# Design review: a nanobody against a Bacteroidota HPt domain

The target was an HPt (histidine phosphotransfer) domain-containing protein from Bacteroidota, and the sequence used may represent just one domain of it.

Target sequence: MEHYKHINVELLNEVVDGSKELIRDLAEMFFNQAPIFSLQLDELNSKKDFVALGKLAHKIKGSVSTLGMDKIASKMKELETIAKQGLDQEKYPELIQYFKTTSKDAMVELNDLLKRL

Starting nanobody: QVQLVESGGSLVQPGGSLRLSCAASGRTSSLLAMGWFRQAPGKEREFVAAILLKSGYTNYADSAKGRFTLSRDNTKNTVYLQMNSLKPDDTAVYYCAAADVYSLKPDAEDFDYWGQGTQVTVSS

Predicted starting complex, target first:
Amino acid sequence: MEHYKHINVELLNEVVDGSKELIRDLAEMFFNQAPIFSLQLDELNSKKDFVALGKLAHKIKGSVSTLGMDKIASKMKELETIAKQGLDQEKYPELIQYFKTTSKDAMVELNDLLKRL
Amino acid sequence: QVQLVESGGSLVQPGGSLRLSCAASGRTSSLLAMGWFRQAPGKEREFVAAILLKSGYTNYADSAKGRFTLSRDNTKNTVYLQMNSLKPDDTAVYYCAAADVYSLKPDAEDFDYWGQGTQVTVSS
């Protein structure tokens, strides 16, 4: 069993019921989407569109949870909760930066996982 | 910027079959998933089925498994819900939905685009 910092491989295998094809499809989707999410998070925060920011955080949480990225999911849940209420706005840049940095690290791990499939 | 048009809703007897269609038009290149939700009178909108458009992977609610089949025709930007062995409890307005993200446990908040709904009524 491969151990990763950002991907819970056991959880991911349970979610996809061992389907290597589905793991590949979900990973490819995340590779394409993560840079876009990063730009959208920045844009929505700079425009102070906090309801939309919270909705985007919700969508990101679902996608990364599917890939077994529990720590990223937890941070996106925090952002979702406070952004939908317009609370603790001083935390938004650090939560967004966490996603931007950690999603890149998670993509490196995903690529290694795909090589071992 | 994406329009979804459902068709195929009808009155049918218990045990019967229906096929729902949903055609997407507009800026469809960003869509990753399409699916179906339903809402019976007095109830919350609930998930029925969703499909990843690229792979064809499908996910069904427990109430749909074994009776409903979701498929896609990417050349027509259309998904189909084949509903067999229909029961009175399947009576609802069925909504097509589309998203630019996907989760294996989808909820309505994940979907940005919705059709107007098509009525399915199962009664004798």

The site lay on the target's helices, where nonpolar residues such as V15, L22, M29 and F37 sat among polar and charged ones, including D25, H58, K59, T66 and K84. All structures and outcomes described here came from computation, and none was measured in an experiment.

Each variant was made from the best design so far, called the incumbent, and compared with it. Residues are numbered sequentially along each chain, without an antibody numbering scheme.

## CDR2 and the middle of CDR3

In this binder, swapping Y to N at position 57 reduced predicted binding. The CDR2 tyrosine had rested against target L22, and asparagine still reached it. A small polar amide was probably a poorer partner for leucine than a broad ring.

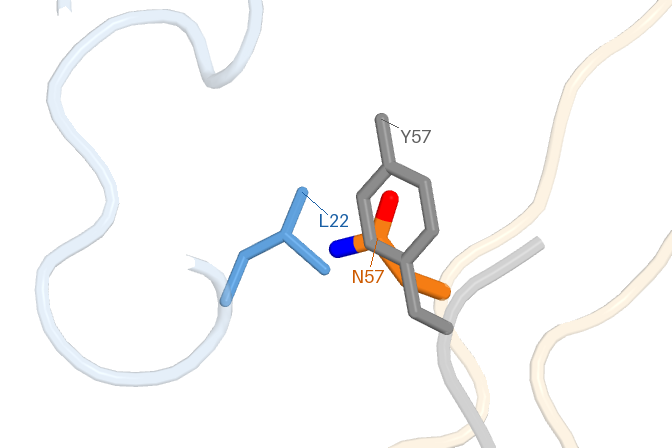
Y to N at binder position 57 beside target L22, with the old side chain in gray, the new one in orange and target residues in blue. The close-ups each come from a single predicted structure, whose polar contacts are dashed; only those that persist from model to model count as bonds in the text.

The binder was next modified by S to G at position 103, and its predicted affinity fell. Serine in CDR3 had sat against target G62, whereas glycine only grazed G62 and T66. Binder D100 also lost its backbone hydrogen bond to target Q33 and its salt bridge to target K59, and binder V101 left that lysine. Glycine's flexibility may have unsettled the loop.

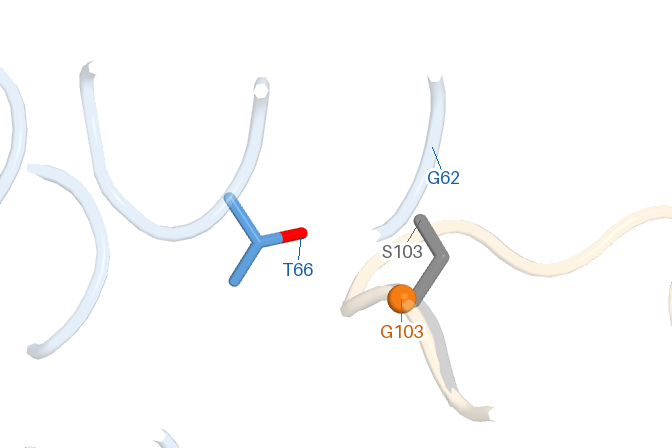
S to G at binder position 103, with target G62 and T66.

Per the model, binding after Y to M at position 57 moved neither up nor down to any clear degree, and the incumbent stayed. Methionine kept the contact with target L22. Taken with the asparagine result, this suggested that nonpolar surface mattered here more than aromaticity.

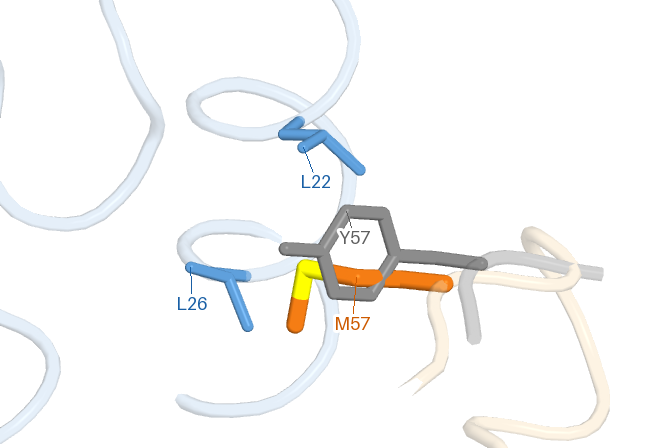
Y to M at binder position 57, with target L22 and L26.

## The charged end of CDR3 and the contacts around target M29

With D to Y at position 112, the complex was predicted to form far less readily. This CDR3 aspartate had made a salt bridge with target K59, which a bulky, neutral ring could not replace. The variant had no reliable modelled position on the target, so its contacts could not be read.

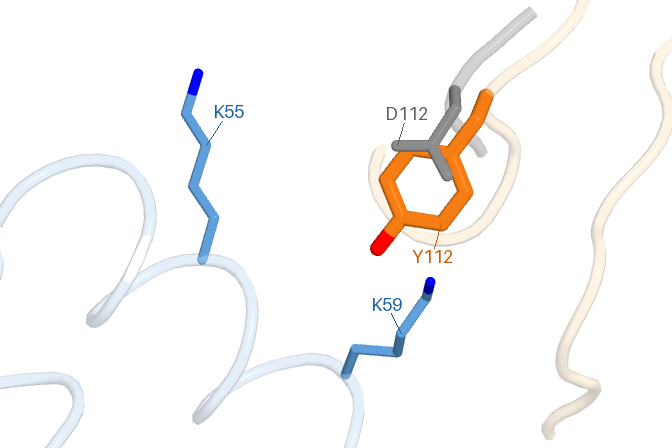
D to Y at binder position 112, with target K55 and K59.

Swapping E to S at position 109 produced much looser predicted binding than the incumbent's. The CDR3 glutamate had lain against target H58 and paired with target K84, despite the like charge of target E80 nearby. The serine variant could not be placed with confidence. Glutamate's reach and salt bridge probably outweighed any repulsion.

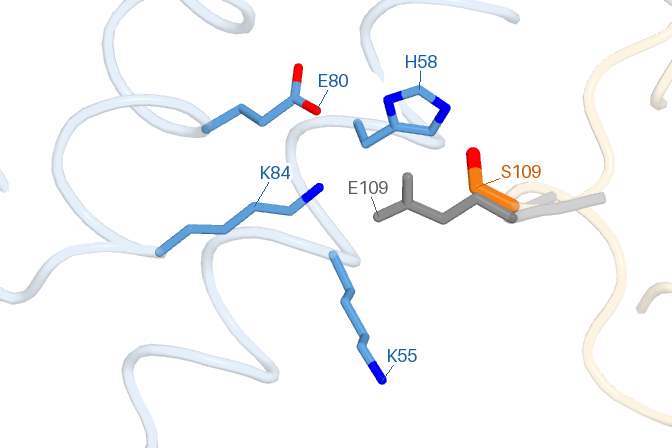
E to S at binder position 109, overlaid on the earlier design's pose, with target K55, H58, E80 and K84.

D to P at position 112 was computed to be strongly unfavorable. Proline removed the charge that had paired with target K59, and no dependable pose emerged. Its ring may also have constrained the loop's backbone.

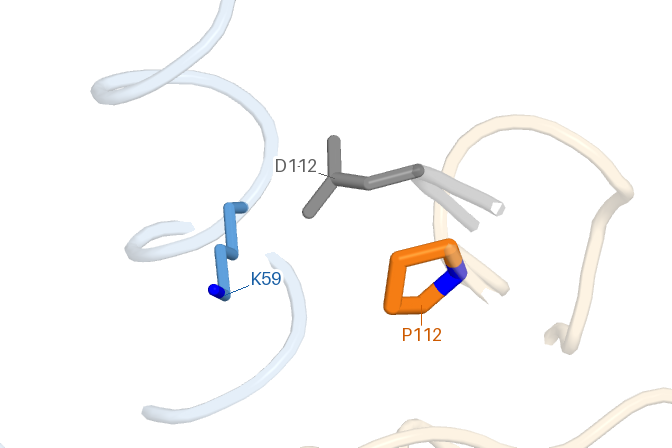
D to P at binder position 112, with target K59.

In this binder, L to Y at position 52 did not appreciably alter predicted binding. The CDR2 leucine had touched target M29, while tyrosine leaned on target D25 instead, and binder S103 lost contact with target G62. The gain and losses may have roughly cancelled, and the swap was not kept.

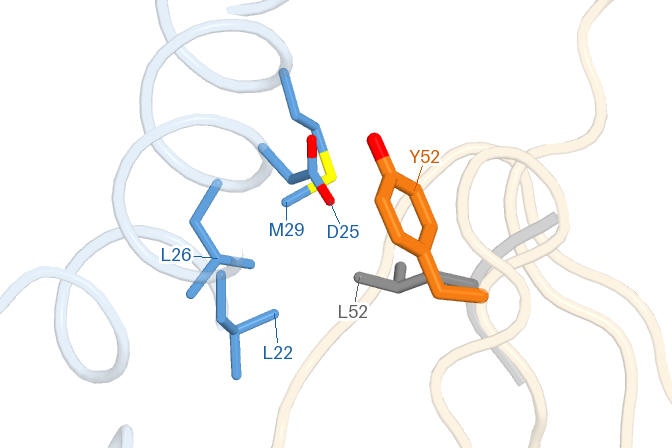
L to Y at binder position 52, with target L22, D25, L26 and M29.

The binder was modified by D to E at position 112, and its predicted affinity fell sharply. Glutamate preserved the charge of the salt bridge to target K59, yet the variant's placement was uncertain. Charge alone therefore seemed insufficient. Aspartate's shorter length may have suited either the bridge or the shape of the loop.

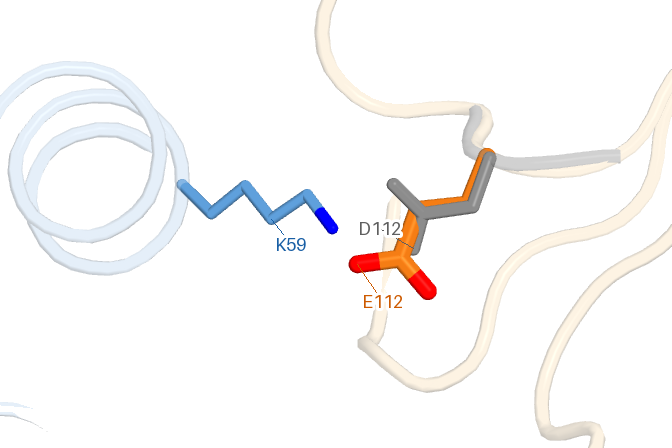
D to E at binder position 112, overlaid on the earlier design's pose, with target K59.

Per the model, binding after D to R at position 110 moved steeply downward. This CDR3 aspartate had only brushed target H58 and K59, and the variant gave no trustworthy pose, so direct contacts explained little. A long, positive side chain near target K59 may have been repelled.

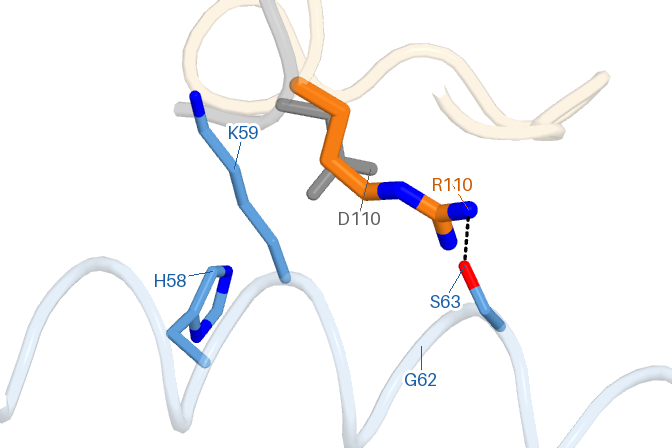
D to R at binder position 110, with target H58, K59, G62 and S63.

When the binder underwent D to L at position 112, its complex was expected to form much less readily. Leucine is branched like aspartate but offered no charge to target K59, and the model again settled on no convincing arrangement. Every replacement tried here pointed to a need for aspartate's particular charge and shape.

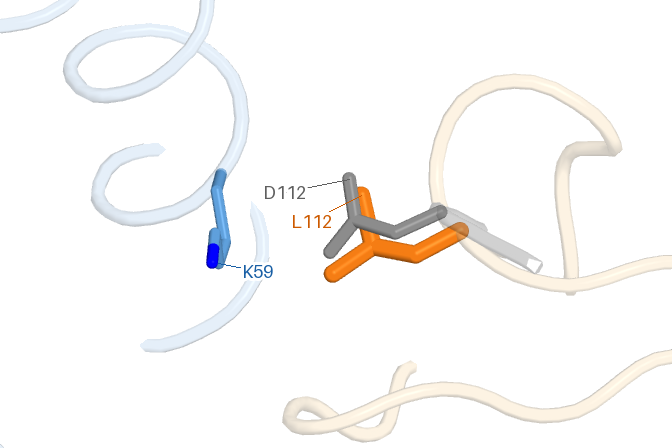
D to L at binder position 112, with target K59.

Swapping L to S at position 32 produced predicted binding roughly equivalent to the incumbent's. The CDR1 leucine had met target M29, whereas serine made no lasting contact, and binder D100 lost its links to target Q33 and K59. The contacts did not explain why these losses were tolerated. The starting design remained the incumbent.

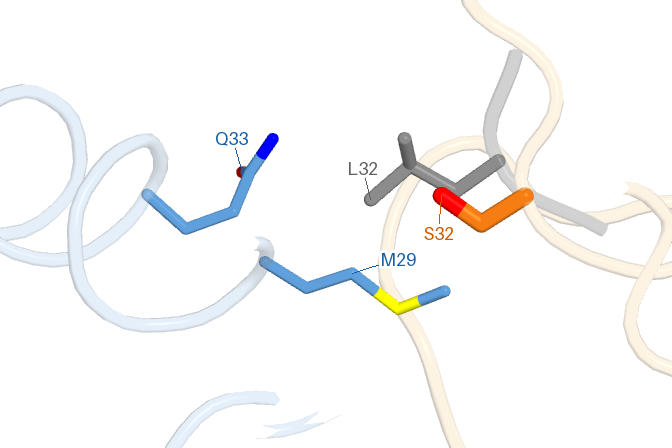
L to S at binder position 32, with target M29 and Q33.

## CDR3 along target H58 to T66

L to A at position 104 was computed to be favorable, and this variant became the incumbent. Like leucine, alanine nestled against target V15 and T66 and made a backbone hydrogen bond to T66. Nearby, binder Y102 gained contacts with target L26 and T66. The smaller side chain plausibly left room for that ring to settle against the helices.

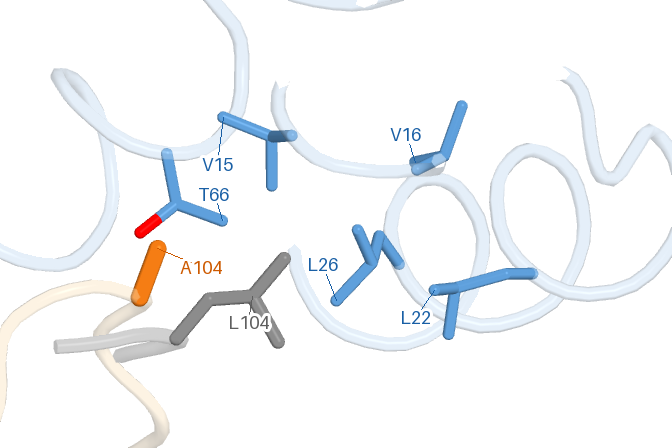
L to A at binder position 104, with target V15, V16, L22, L26 and T66.

In the binder now carrying A104, D to Q at position 107 greatly reduced predicted binding. Both residues formed a hydrogen bond to target H58, and the variant gained one between binder S55 and target D25, so the contacts did not account for the drop. The loss of negative charge was one possible cause.

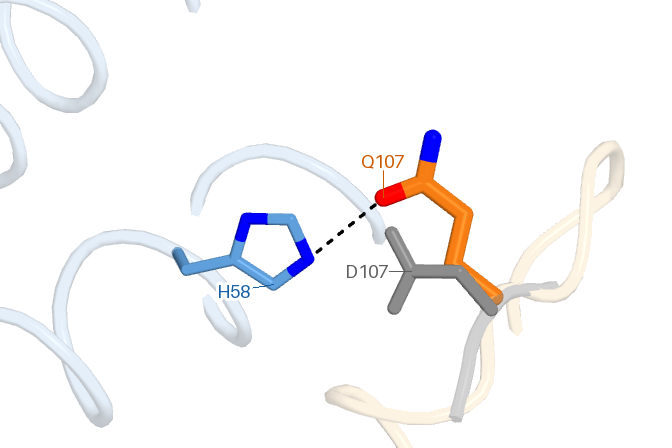
D to Q at binder position 107, with target H58.

The incumbent was then modified by Y to V at position 102, and its predicted affinity fell a long way. Tyrosine had spanned target L26 and T66, but valine touched only target M29, which binder L52 no longer contacted. New links from binder K54 and S55 to target D25 did not compensate. Valine was probably too short to fill the ring's space.

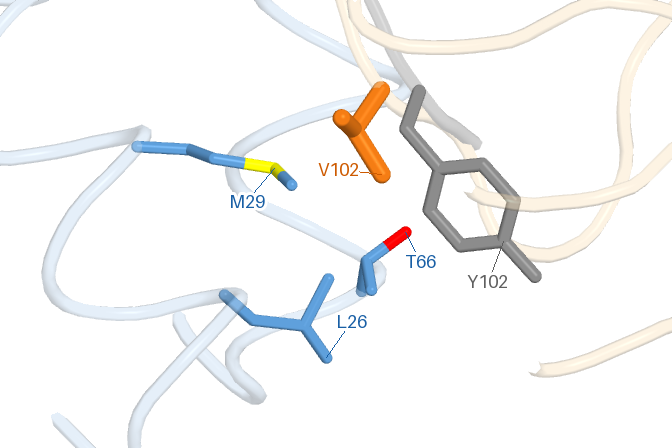
Y to V at binder position 102, with target L26, M29 and T66.

Per the model, binding after Y to F at position 102 moved upward, and F102 joined A104 in the incumbent. Phenylalanine held the contacts with target L26 and T66 and added M29, while binder K54 came to rest against target D25. Removing the hydroxyl while keeping the ring likely suited this largely nonpolar patch.

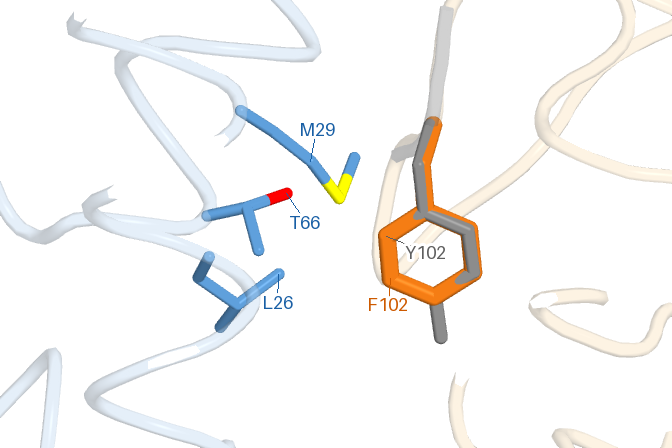
Y to F at binder position 102, with target L26, M29 and T66.

With S to R at position 103, the complex was predicted to form far less readily. Arginine still lay against target G62 and added a hydrogen bond to target H58, but it brought positive charge close to target K61. Binder F102 lost target T66, and binder A104 lost target V15. Alongside the glycine result, this suggested that the position needed a small side chain, with neither extra bulk nor extra flexibility.

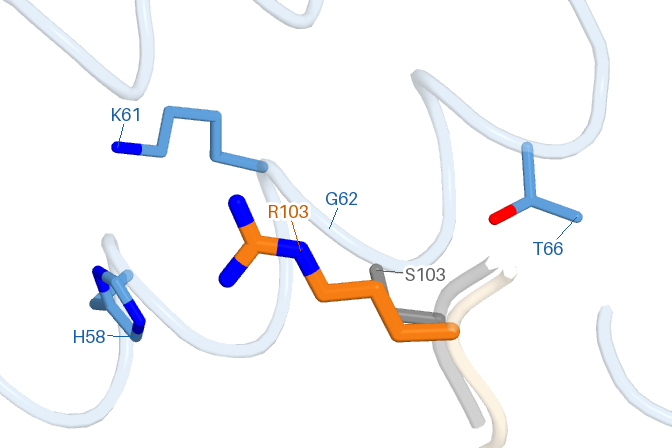
S to R at binder position 103, with target H58, K61, G62 and T66.

Swapping F to W at position 102 produced looser predicted binding than the incumbent's. Tryptophan kept target L26 and M29 and gained a backbone hydrogen bond to target S63, but gave up target T66. The double ring may have been too large for a space that a single ring filled well.

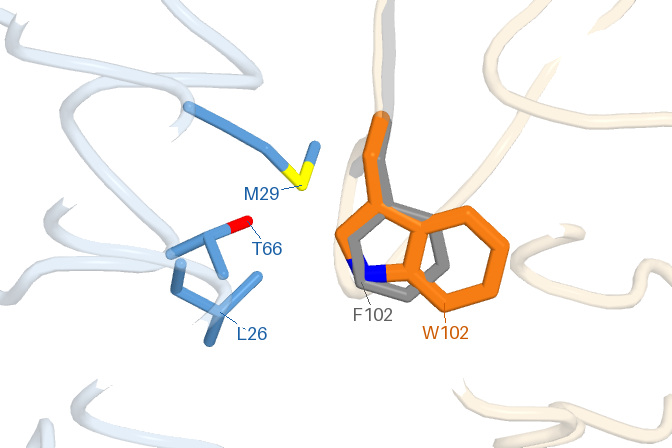
F to W at binder position 102, with target L26, M29 and T66.

A to D at position 104 had essentially no computed effect, so alanine stayed. Aspartate retained the contacts with target V15 and T66, including the backbone hydrogen bond, and added another hydrogen bond to T66. That gain may have been offset by the cost of placing a charge beside valine.

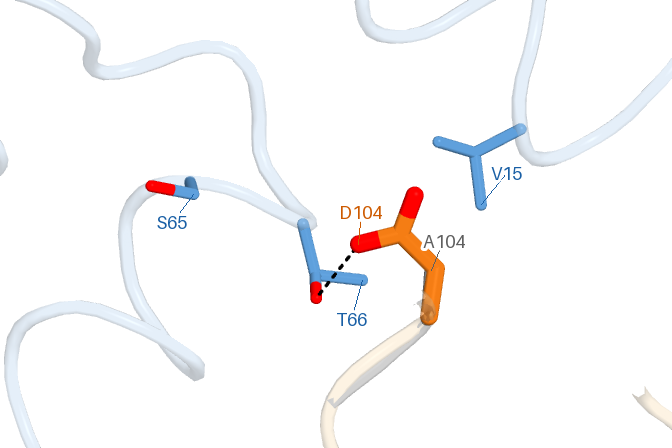
A to D at binder position 104, with target V15, S65 and T66.

## The whole interface

The best design carried two swaps, L to A at position 104 and Y to F at position 102. It was predicted to bind far better than the starting nanobody, and its interface was modelled with confidence. In that model, binder K54 also formed salt bridges with target D25 and E28, although no variant tested their contribution.

Final nanobody: QVQLVESGGSLVQPGGSLRLSCAASGRTSSLLAMGWFRQAPGKEREFVAAILLKSGYTNYADSAKGRFTLSRDNTKNTVYLQMNSLKPDDTAVYYCAAADVFSAKPDAEDFDYWGQGTQVTVSS

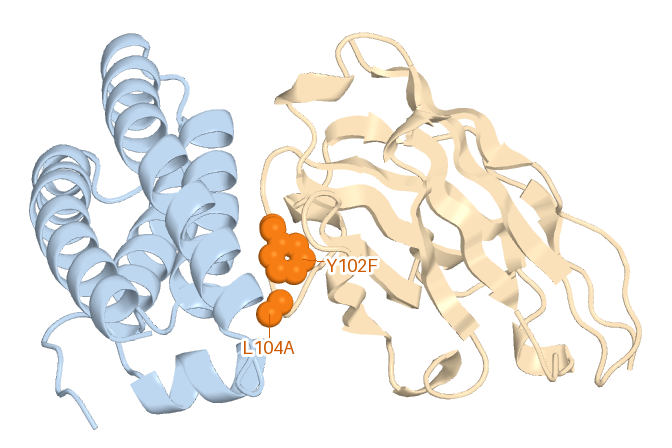
The final complex, with the target in pale blue, the binder in pale orange and the side chains that differ from the start as orange spheres.

The predictions favored an interface carried mainly by two stretches of CDR3. In the first, they preferred phenylalanine at binder position 102 against target L26, M29 and T66, serine at 103 against target G62, and a residue smaller than leucine at 104, where alanine and aspartate fared alike. In the second, they favored keeping the binder's acids: D107 by target H58, E109 paired with target K84, D110 near target K59, and specifically aspartate at 112 to pair with that lysine.

The other loops were more forgiving. Binder position 57 was served by tyrosine or methionine against target L22, and positions 32 and 52 each tolerated the one swap tried. The predictions argued against removing or reversing the CDR3 negative charges, lengthening D112, and placing glycine or arginine at 103, valine or tryptophan at 102, or a small polar residue such as asparagine at 57.